Tuning an antibody Fv against a PTS system IIAB component

The target is the PTS system IIAB component from Lacticaseibacillus paracasei: MAIIIVGHGNMPDAAKFSIKMITGLEENIFAVSLTPDQGNEDLQRQLDEILTQNTETTRWLIFTDLLGGSPNNLVTTHMFQKSGVQIISGFNLPMLLSAVLNPNQSSDQLLKECKRGIKDVIKKLRTVDTDEE

The starting Fv (heavy chain H:, light chain L:, each numbered sequentially; target residues take no prefix): VH: EVQLQESGPSLVKPSQTLSLTCSVTGDSVDNLAWSWIRKFPGNKLEYMGYIGLLGGTSYHPSLKSRISITRDTSKNQHYLQLSSVTTEDTATYYCANLPLDYWGEGTLVTVSA VL: DIVLTQSPATLSVTPGDSVSLSCRASQSVSTNLHWYQQKSHESPRLLIKYASTLVSGIPSRFSGSGSGTDFTLSINSVETEDFGMYFCQQTRRSPDTFGGGTKLEIK

Predicted complex (target, then binder):
């Protein structure tokens, strides 16, 4: 199983670095970035290079930054017909960490786990003595 | 180990279609992405384009209207077609993988009346 | 298209000399810059990928440096087998482009 992180600017590379810092893991985790000087052909090229160099990989979990953004649309169109591909938009660090540490979970489980880490922290602290989650 | 060999005509007339074959050994043509590159007289290299693992193509913008890169799994080959050639298309043509670490031997194609 | 300018066009050296070949990009290519060697009657051979990563099987006398717009291929103690053409290639922005080459020849 391999992970591709796709998005605008340097965010995919930074996410890969953060994953390595927190988990020590970097193998089979790839970053695909769209910078201001690049277009769709450049994203396609990055994806094709990853795929052609990892032909034994049968499961791909792809995280995009923005649903409806150009990186997400290209990845979806390019990868749609390939078996063993899942694409999840709007990634955050909890989601990425969960995917790296629990690679066999379903997309529903992954989305549920990532939401547990998204809190209004001050509001949570104010309600810690109540029966609110 | 992946090995590549170009084949096709060495002489093509202007306005015709140049057709080249790259024969692949050591892996399936469907398992890699494949590029075509040409070298003009005077040592100028031009990246013409590629066909990806999943069958999508990407072509040099100046060639987009007359280039086609395709593949045939049953023959384990991939192909270059360049239509409406002129003498300016005279070059040595190479097939390669993506990212260009396996190259064919190259074939000289001359476009002349 | 990103233009890659290689200099010098020709470099004449004696075996044992150390040399540096320049490649300059018309706009930043980050580290997406690769170096190839092509000897007479041979296909190009990849030497350095991503500006500084030596390809497996390439002698350690070859090294690459740079990022952005200025890149250098260095050959420490040139050997007779090193004479030939050297090209840089960028893959940062489509279409891929190559430099015009530097010919390394015996003095």
């Amino acid at each position: 199983m391999a992970i591709i992180i796709v998005g605008h600017g340097n965010m995919p590379d930074a996410a890969k670095f953060s994953i390595k810092m927190i988990t020590g893991l970097e193998e089979n985790i790839f970053a695909v970035s769209l910078t201001p000087d690049q277009g769709n052909e450049d994203l396609q090229r990055q994806l094709d290079e990853i795929l052609t160099q990892n032909t034994e990989t049968t499961r791909w979990l792809i995280f995009t930054d923005l649903l409806g953004g150009s990186p997400n649309n290209l990845v979806t169109t390019h990868m749609f017909q390939k078996s063993g591909v899942q694409i999840i938009s709007g990634f955050n660090l909890p989601m990425l960490l969960s995917a790296v540490l629990n690679p066999n979970q379903s997309s529903d489980q992954l989305l549920k786990e990532c939401k547990r880490g998204i809190k209004d922290v001050i509001k949570k602290l104010r309600t810690v003595d109540t029966d609110e989650e | 180990e992946v090995q590549l060999q170009e084949s096709g005509p060495s002489l093509v007339k202007p306005s015709q279609t140049l057709s080249l074959t790259c024969s692949v050994t050591g892996d399936s043509v469907d398992n890699l992405a494949w590029s075509w590159i040409r070298k003009f007289p005077g040592n100028k290299l031009e990246y013409m384009g590629y066909i990806g693992l999943l069958g999508g193509t990407s072509y040099h913008p100046s060639l987009k209207s007359r280039i086609s890169i395709t593949r045939d799994t049953s023959k384990n080959q991939h192909y270059l077609q360049l239509s409406s050639v002129t003498t300016e298309d005279t070059a040595t043509y190479y097939c390669a993988n993506l990212p260009l670490d396996y190259w064919g031997e190259g074939t000289l194609v001359t476009v002349s009346a | 298209d990103i233009v890659l300018t290689q200099s010098p066009a020709t470099l004449s050296v004696t075996p044992g000399d150390s040399v540096s070949l320049s490649c300059r990009a018309s706009q930043s290519v980050s580290t997406n810059l690769h170096w190839y060697q092509q000897k007479s009657h041979e296909s190009p051979r990849l030497l350095i990928k991503y500006a500084s990563t030596l390809v497996s099987g390439i002698p350690s006398r070859f090294s690459g440096s740079g990022s952005g717009t200025d890149f250098t291929l260095s050959i420490n103690s040139v050997e007779t087998e090193d004479f030939g053409m050297y090209f840089c290639q960028q893959t940062r922005r489509s279409p891929d482009t190559f430099g015009g080459g530097t010919k390394l020849e015996i003095k």

Every structure and binding outcome here is a computational prediction, not a measurement.

1. Bearing lysine in place of L:Arg93 and phenylalanine in place of L:Asp96, both in CDR-L3, the Fv is predicted to bind far less strongly. Originally L:Arg93 hydrogen-bonds to the Asp37 backbone and L:Asp96 forms a salt bridge with Arg45. The variant has no reliable docking arrangement. Losing the charge partner of Arg45 is a plausible cause, but the replacements come together.

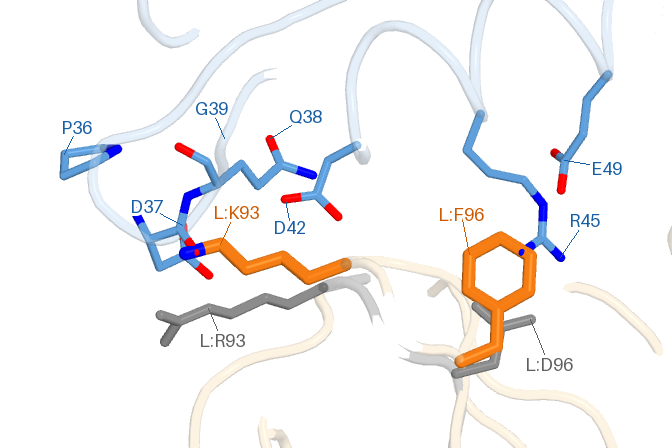
L:Lys93 and L:Phe96 laid onto the earlier pose near Asp37, Asp42 and Arg45, with old side chains gray, new ones orange and target residues blue. Here and below, any dashes link polar atoms that lie close in one sampled model; the discussion ignores those that don't recur across predictions.

2. Tyrosine in place of L:Arg92 yields a variant expected to grip about as firmly as the incumbent, still the starting design. Tyrosine trades the salt bridge with Asp37 for a hydrogen bond and packing, while keeping the bonds to Thr35 and Gln38. This target loop apparently does not require a positive charge here. The incumbent stays.

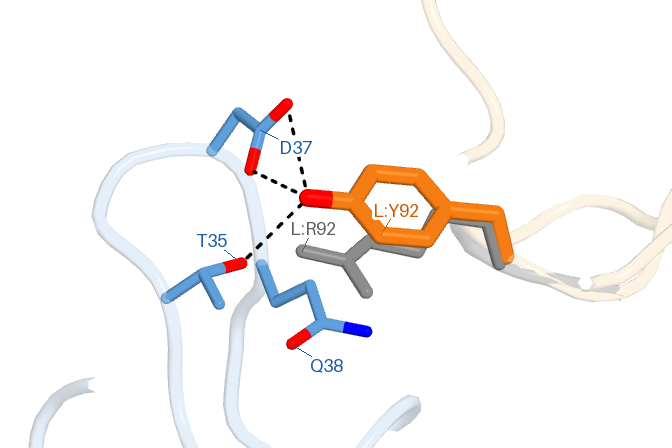
Tyrosine in place of L:Arg92, beside Thr35, Asp37 and Gln38.

3. The variant with arginine in place of L:Asn32, in CDR-L1, associates more readily in the model. Asparagine makes no lasting contact, whereas the longer arginine reaches Glu49 on a target helix and forms a salt bridge. That gain seems to outweigh the like charge of nearby Arg45. This becomes the incumbent.

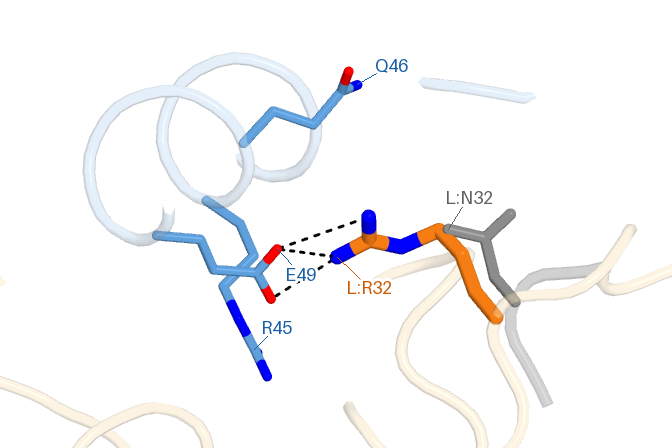
Arginine in place of L:Asn32, with Arg45, Gln46 and Glu49.

4. With tyrosines in place of H:Leu32 (CDR-H1) and L:Arg92, predicted binding rises. L:Tyr92 repeats its contacts from variant 2, and L:Gln27 gains a hydrogen bond to Asp37. Yet H:Tyr32 only grazes Thr52, where leucine sat snugly, and H:Leu53 loses its contact there too. The contacts do not clearly explain the gain. Both replacements carry forward.

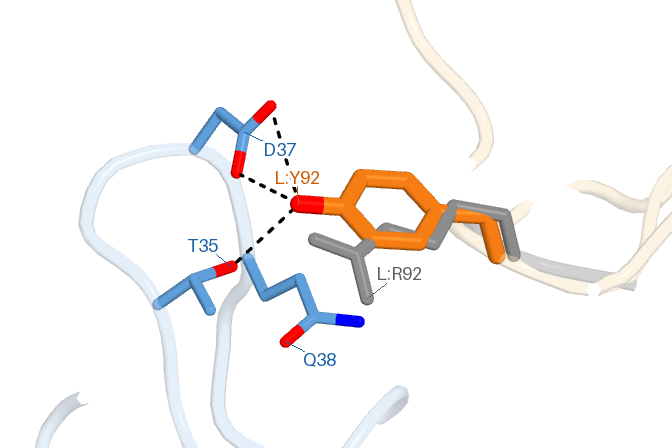
Tyrosine in place of L:Arg92, facing Thr35, Asp37 and Gln38.

5. For serine in place of H:Leu54 (CDR-H2) and histidine in place of H:Leu98 (CDR-H3), computed binding is lower. Little serine gives up the leucine's packing against Leu51, His78 and Lys82. Histidine adds a hydrogen bond to Glu49 but stops touching Asp48. H:Leu53 gains contacts, while H:Ala33 and H:Thr57 lose their backbone bonds to Thr52 and Gln44. Lost hydrophobic cover may be the cost, though neither replacement is isolated. Both leucines stay.

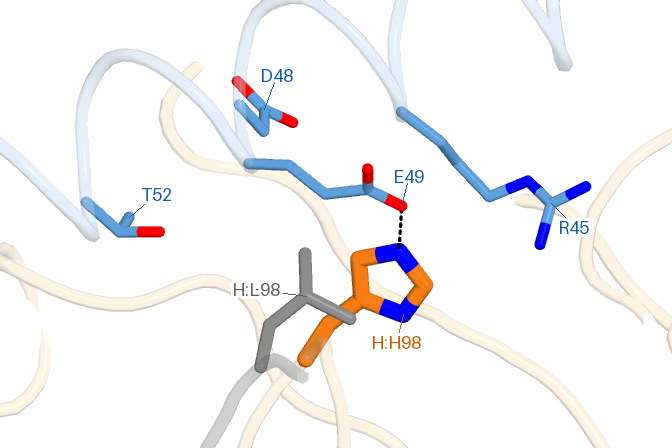
Histidine in place of H:Leu98, among Arg45, Asp48, Glu49 and Thr52.

6. Bearing isoleucine in place of H:Ala33, glutamine in place of L:Arg32, isoleucine in place of L:Tyr92 and proline in place of L:Asp96, the Fv is expected to bind far more weakly. The model cannot settle on a complex. The replacements remove salt bridges to Glu49 and Arg45, strip the hydroxyl from L:92, and add bulk where H:Ala33 meets Thr52. Any could contribute, and none is kept.

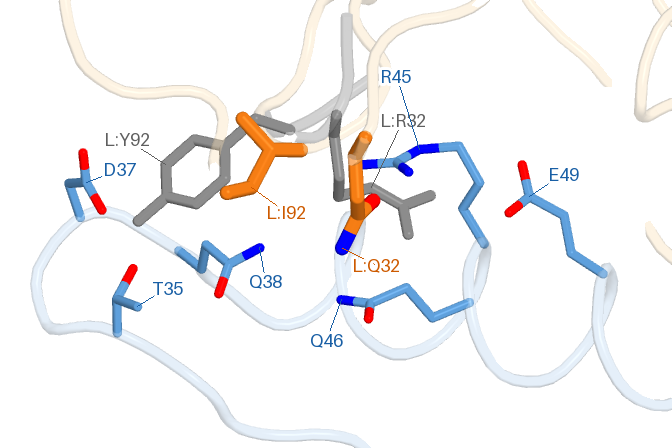
L:Ile92 and L:Gln32 replacements, with Thr35, Asp37, Gln38, Arg45, Gln46 and Glu49.

7. Lysine in place of L:Arg93, alone this time, gives a predicted grip about as firm as the incumbent's. The arginine here only brushes Asp37 and Asp42, while lysine lies against Asp37 and hydrogen-bonds to its backbone. The incumbent stays, but this tolerance suggests that replacing L:Asp96 is the main problem in variant 1.

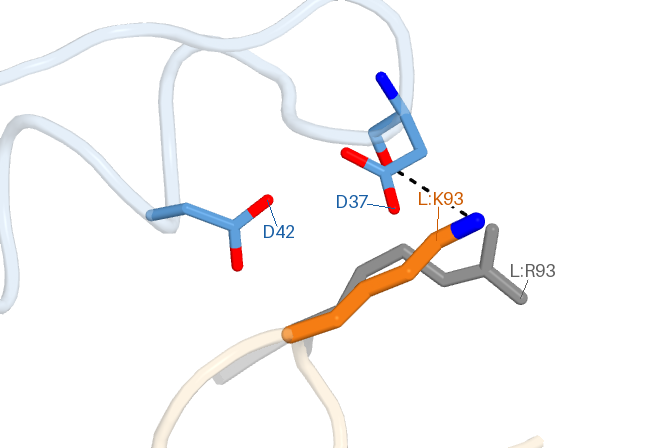
Lysine in place of L:Arg93, near Asp37 and Asp42.

8. With glutamine in place of H:Tyr32, the modelled complex forms about as readily as before. Both side chains merely skim Thr52. Elsewhere, H:Leu53 and H:Leu98 close onto Thr52, and a hydrogen bond to Glu41 passes from L:Ser94 to H:Ser58. The aromatic ring appears dispensable, though the incumbent retains it.

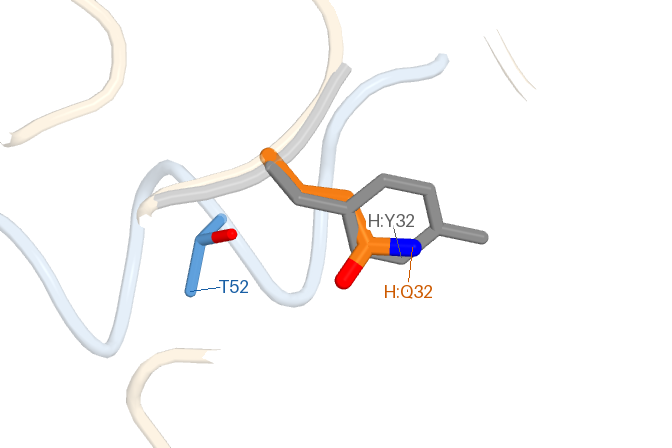
Glutamine in place of H:Tyr32, next to Thr52.

9. With glutamine in place of H:Leu53, valine in place of H:Pro99, histidine in place of L:Tyr92 and lysine in place of L:Arg93, predicted binding goes up. H:Gln53 loosens the contact with Leu51, and H:Val99 rests against the target's Gln53 as proline did. L:His92 keeps the bonds to Asp37 and Gln38 and now leans on Thr35, while L:Lys93 engages Asp37. New packing joins H:Tyr32 to Thr55, H:Leu98 to Thr52 and L:Arg32 to Gln46. A closer overall fit may explain the gain, which belongs to the set. All four enter the incumbent.

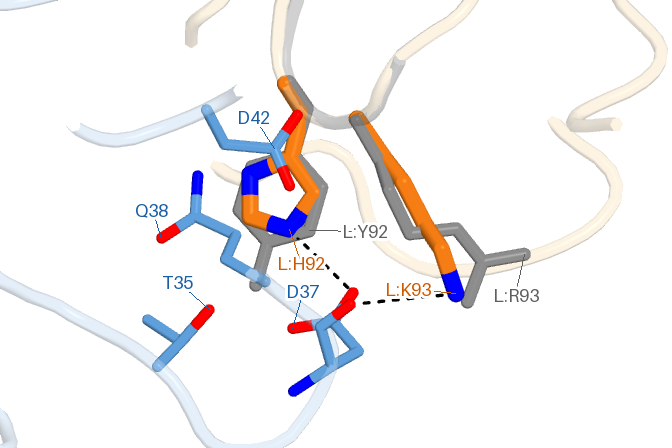
L:His92 and L:Lys93 replacements, alongside Thr35, Asp37, Gln38 and Asp42.

10. For tryptophan in place of H:Leu54 and asparagine in place of L:Lys93, expected binding is lower. Leucine nestles among Leu51, His78, Met79 and Lys82; tryptophan reaches Trp60 and Val85 but leaves His78. Asparagine keeps the bond to the Asp37 backbone but loses lysine's packing and charge. Either change could be responsible, and both are dropped.

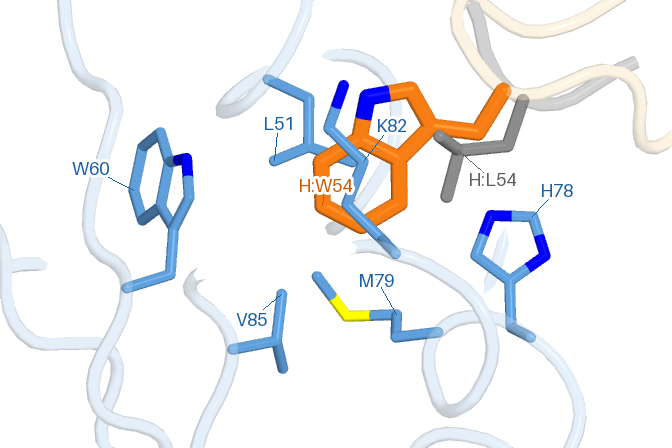
Tryptophan in place of H:Leu54, with Leu51, Trp60, His78, Met79, Lys82 and Val85.

11. Bearing asparagine in place of H:Tyr32, the Fv binds with essentially unchanged predicted strength. The shorter side chain touches Thr52 instead of Thr55, and H:Leu98 loses its Thr52 contact. As in variant 8, the position looks permissive. Tyrosine stays.

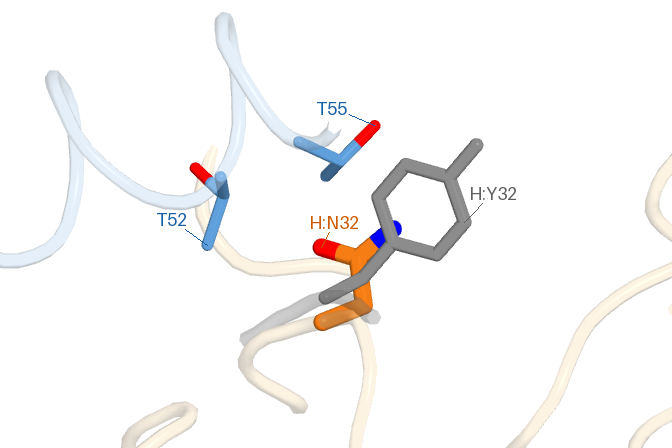
Asparagine in place of H:Tyr32, near Thr52 and Thr55.

12. Phenylalanine in place of L:Tyr50 (CDR-L2) and leucine in place of L:Gln89 (CDR-L3) yield a variant computed to hold about as firmly as the incumbent. The tyrosine's hydrogen bond to Glu49 disappears, as does the glutamine's faint contact with Arg45. Perhaps L:Arg32 already satisfies Glu49. Neither replacement is adopted.

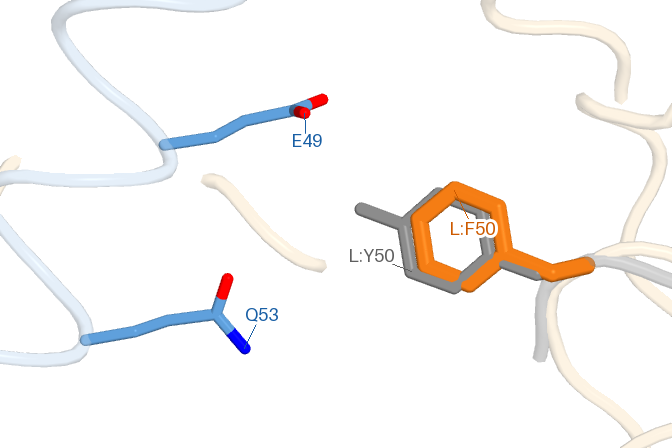
Phenylalanine in place of L:Tyr50, near the target's Glu49 and Gln53.

13. The variant with glutamate in place of H:Gly52, in CDR-H2, is predicted to associate less readily. Glycine hardly reaches Asp48. Glutamate presses against Asp48 and His78, bringing negative charges together, while H:Leu54 loses contact with Leu51, His78 and Lys82. Repulsion and crowding probably both matter. Glycine stays.

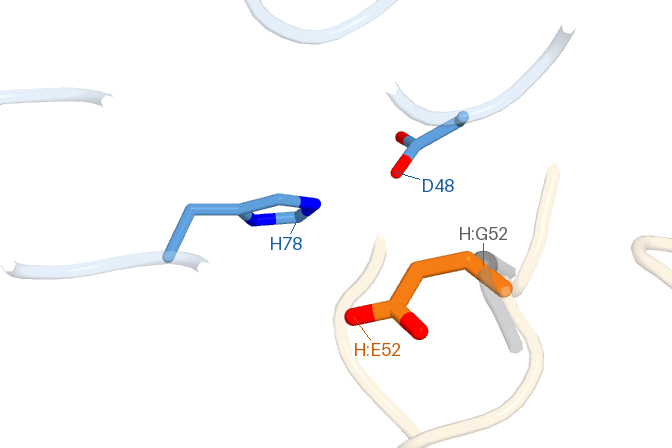
Glutamate in place of H:Gly52, beside Asp48 and His78.

14. With glutamate in place of H:Leu98, modelled binding falls. Leucine lies across Arg45, Asp48, Glu49 and Thr52. Glutamate forms a salt bridge with Arg45, but forfeits that packing and sits near the like charge of Glu49. New hydrogen bonds elsewhere, to the target's Gln44 and Gln53, do not compensate. A nonpolar side chain seems to suit this mixed-charge surface, consistent with variant 5, and leucine stays.

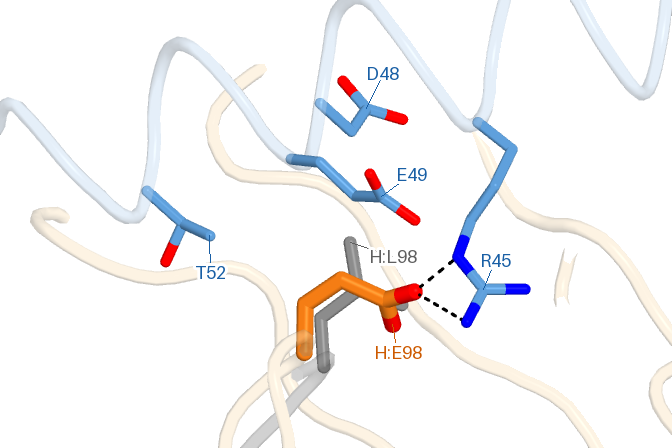
Glutamate in place of H:Leu98, among Arg45, Asp48, Glu49 and Thr52.

15. For alanine in place of H:Gln53 and asparagine in place of L:Tyr50, predicted binding is steady. Glancing contacts with Leu51, Thr52 and Lys82 vanish, along with the tyrosine's bond to Glu49. Neither side chain appears essential, and the incumbent stands.

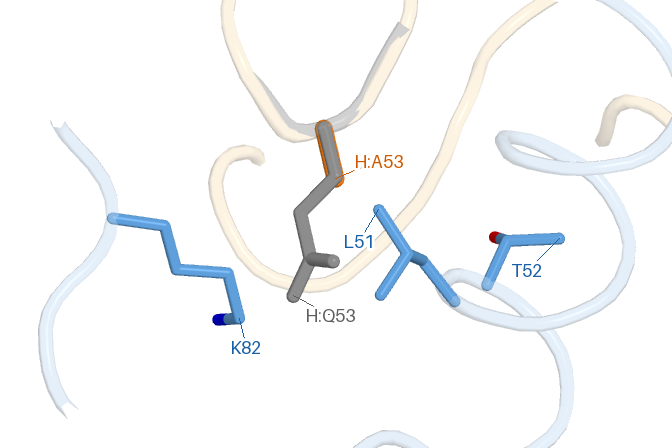
Alanine in place of H:Gln53, near Leu51, Thr52 and Lys82.

16. Bearing serine in place of H:Thr57, in CDR-H2, the Fv is expected to bind about as strongly. Both residues only brush Gln44, so the missing methyl group probably matters little. H:Val99 picks up contact with Glu49, without evident benefit. Threonine stays.

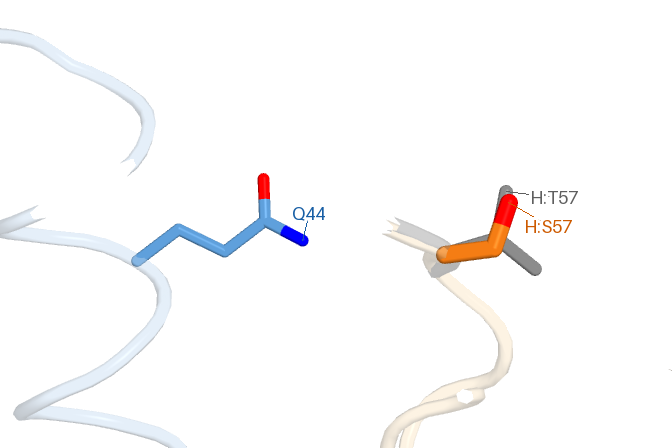
Serine in place of H:Thr57, next to Gln44.

The best design is variant 9, predicted to bind far better than the start, with a confidently modelled interface. It carries H:Tyr32, H:Gln53, H:Val99, L:Arg32, L:His92 and L:Lys93: VH: EVQLQESGPSLVKPSQTLSLTCSVTGDSVDNYAWSWIRKFPGNKLEYMGYIGQLGGTSYHPSLKSRISITRDTSKNQHYLQLSSVTTEDTATYYCANLVLDYWGEGTLVTVSA VL: DIVLTQSPATLSVTPGDSVSLSCRASQSVSTRLHWYQQKSHESPRLLIKYASTLVSGIPSRFSGSGSGTDFTLSINSVETEDFGMYFCQQTHKSPDTFGGGTKLEIK

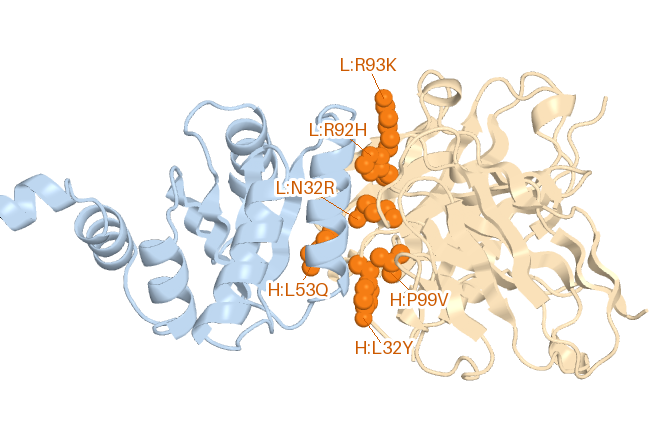
The whole final complex, with the target pale blue, the Fv pale orange and side chains that differ from the start as orange spheres.

The predictions favor matching the charges along the target's Glu41 to Gln53 helical stretch: aspartate at L:96 for Arg45, and arginine at L:32 for Glu49, the only replacement that helps on its own. H:Tyr50 bonds to Asp48 and H:Lys64 pairs with Glu41, though neither is tested. Leucine is favored at H:98 across the helix and, less certainly, at H:54 against Leu51, His78, Met79 and Lys82. The Thr35 to Gln38 loop accepts hydrogen-bonding side chains at L:92 and either lysine or arginine at L:93, while H:32, H:53, H:57 and L:50 tolerate the changes tried.

The predictions argue against glutamate at H:52 or H:98, next to the target's own acids, and against giving up L:Asp96, which both of the most damaging variants lack.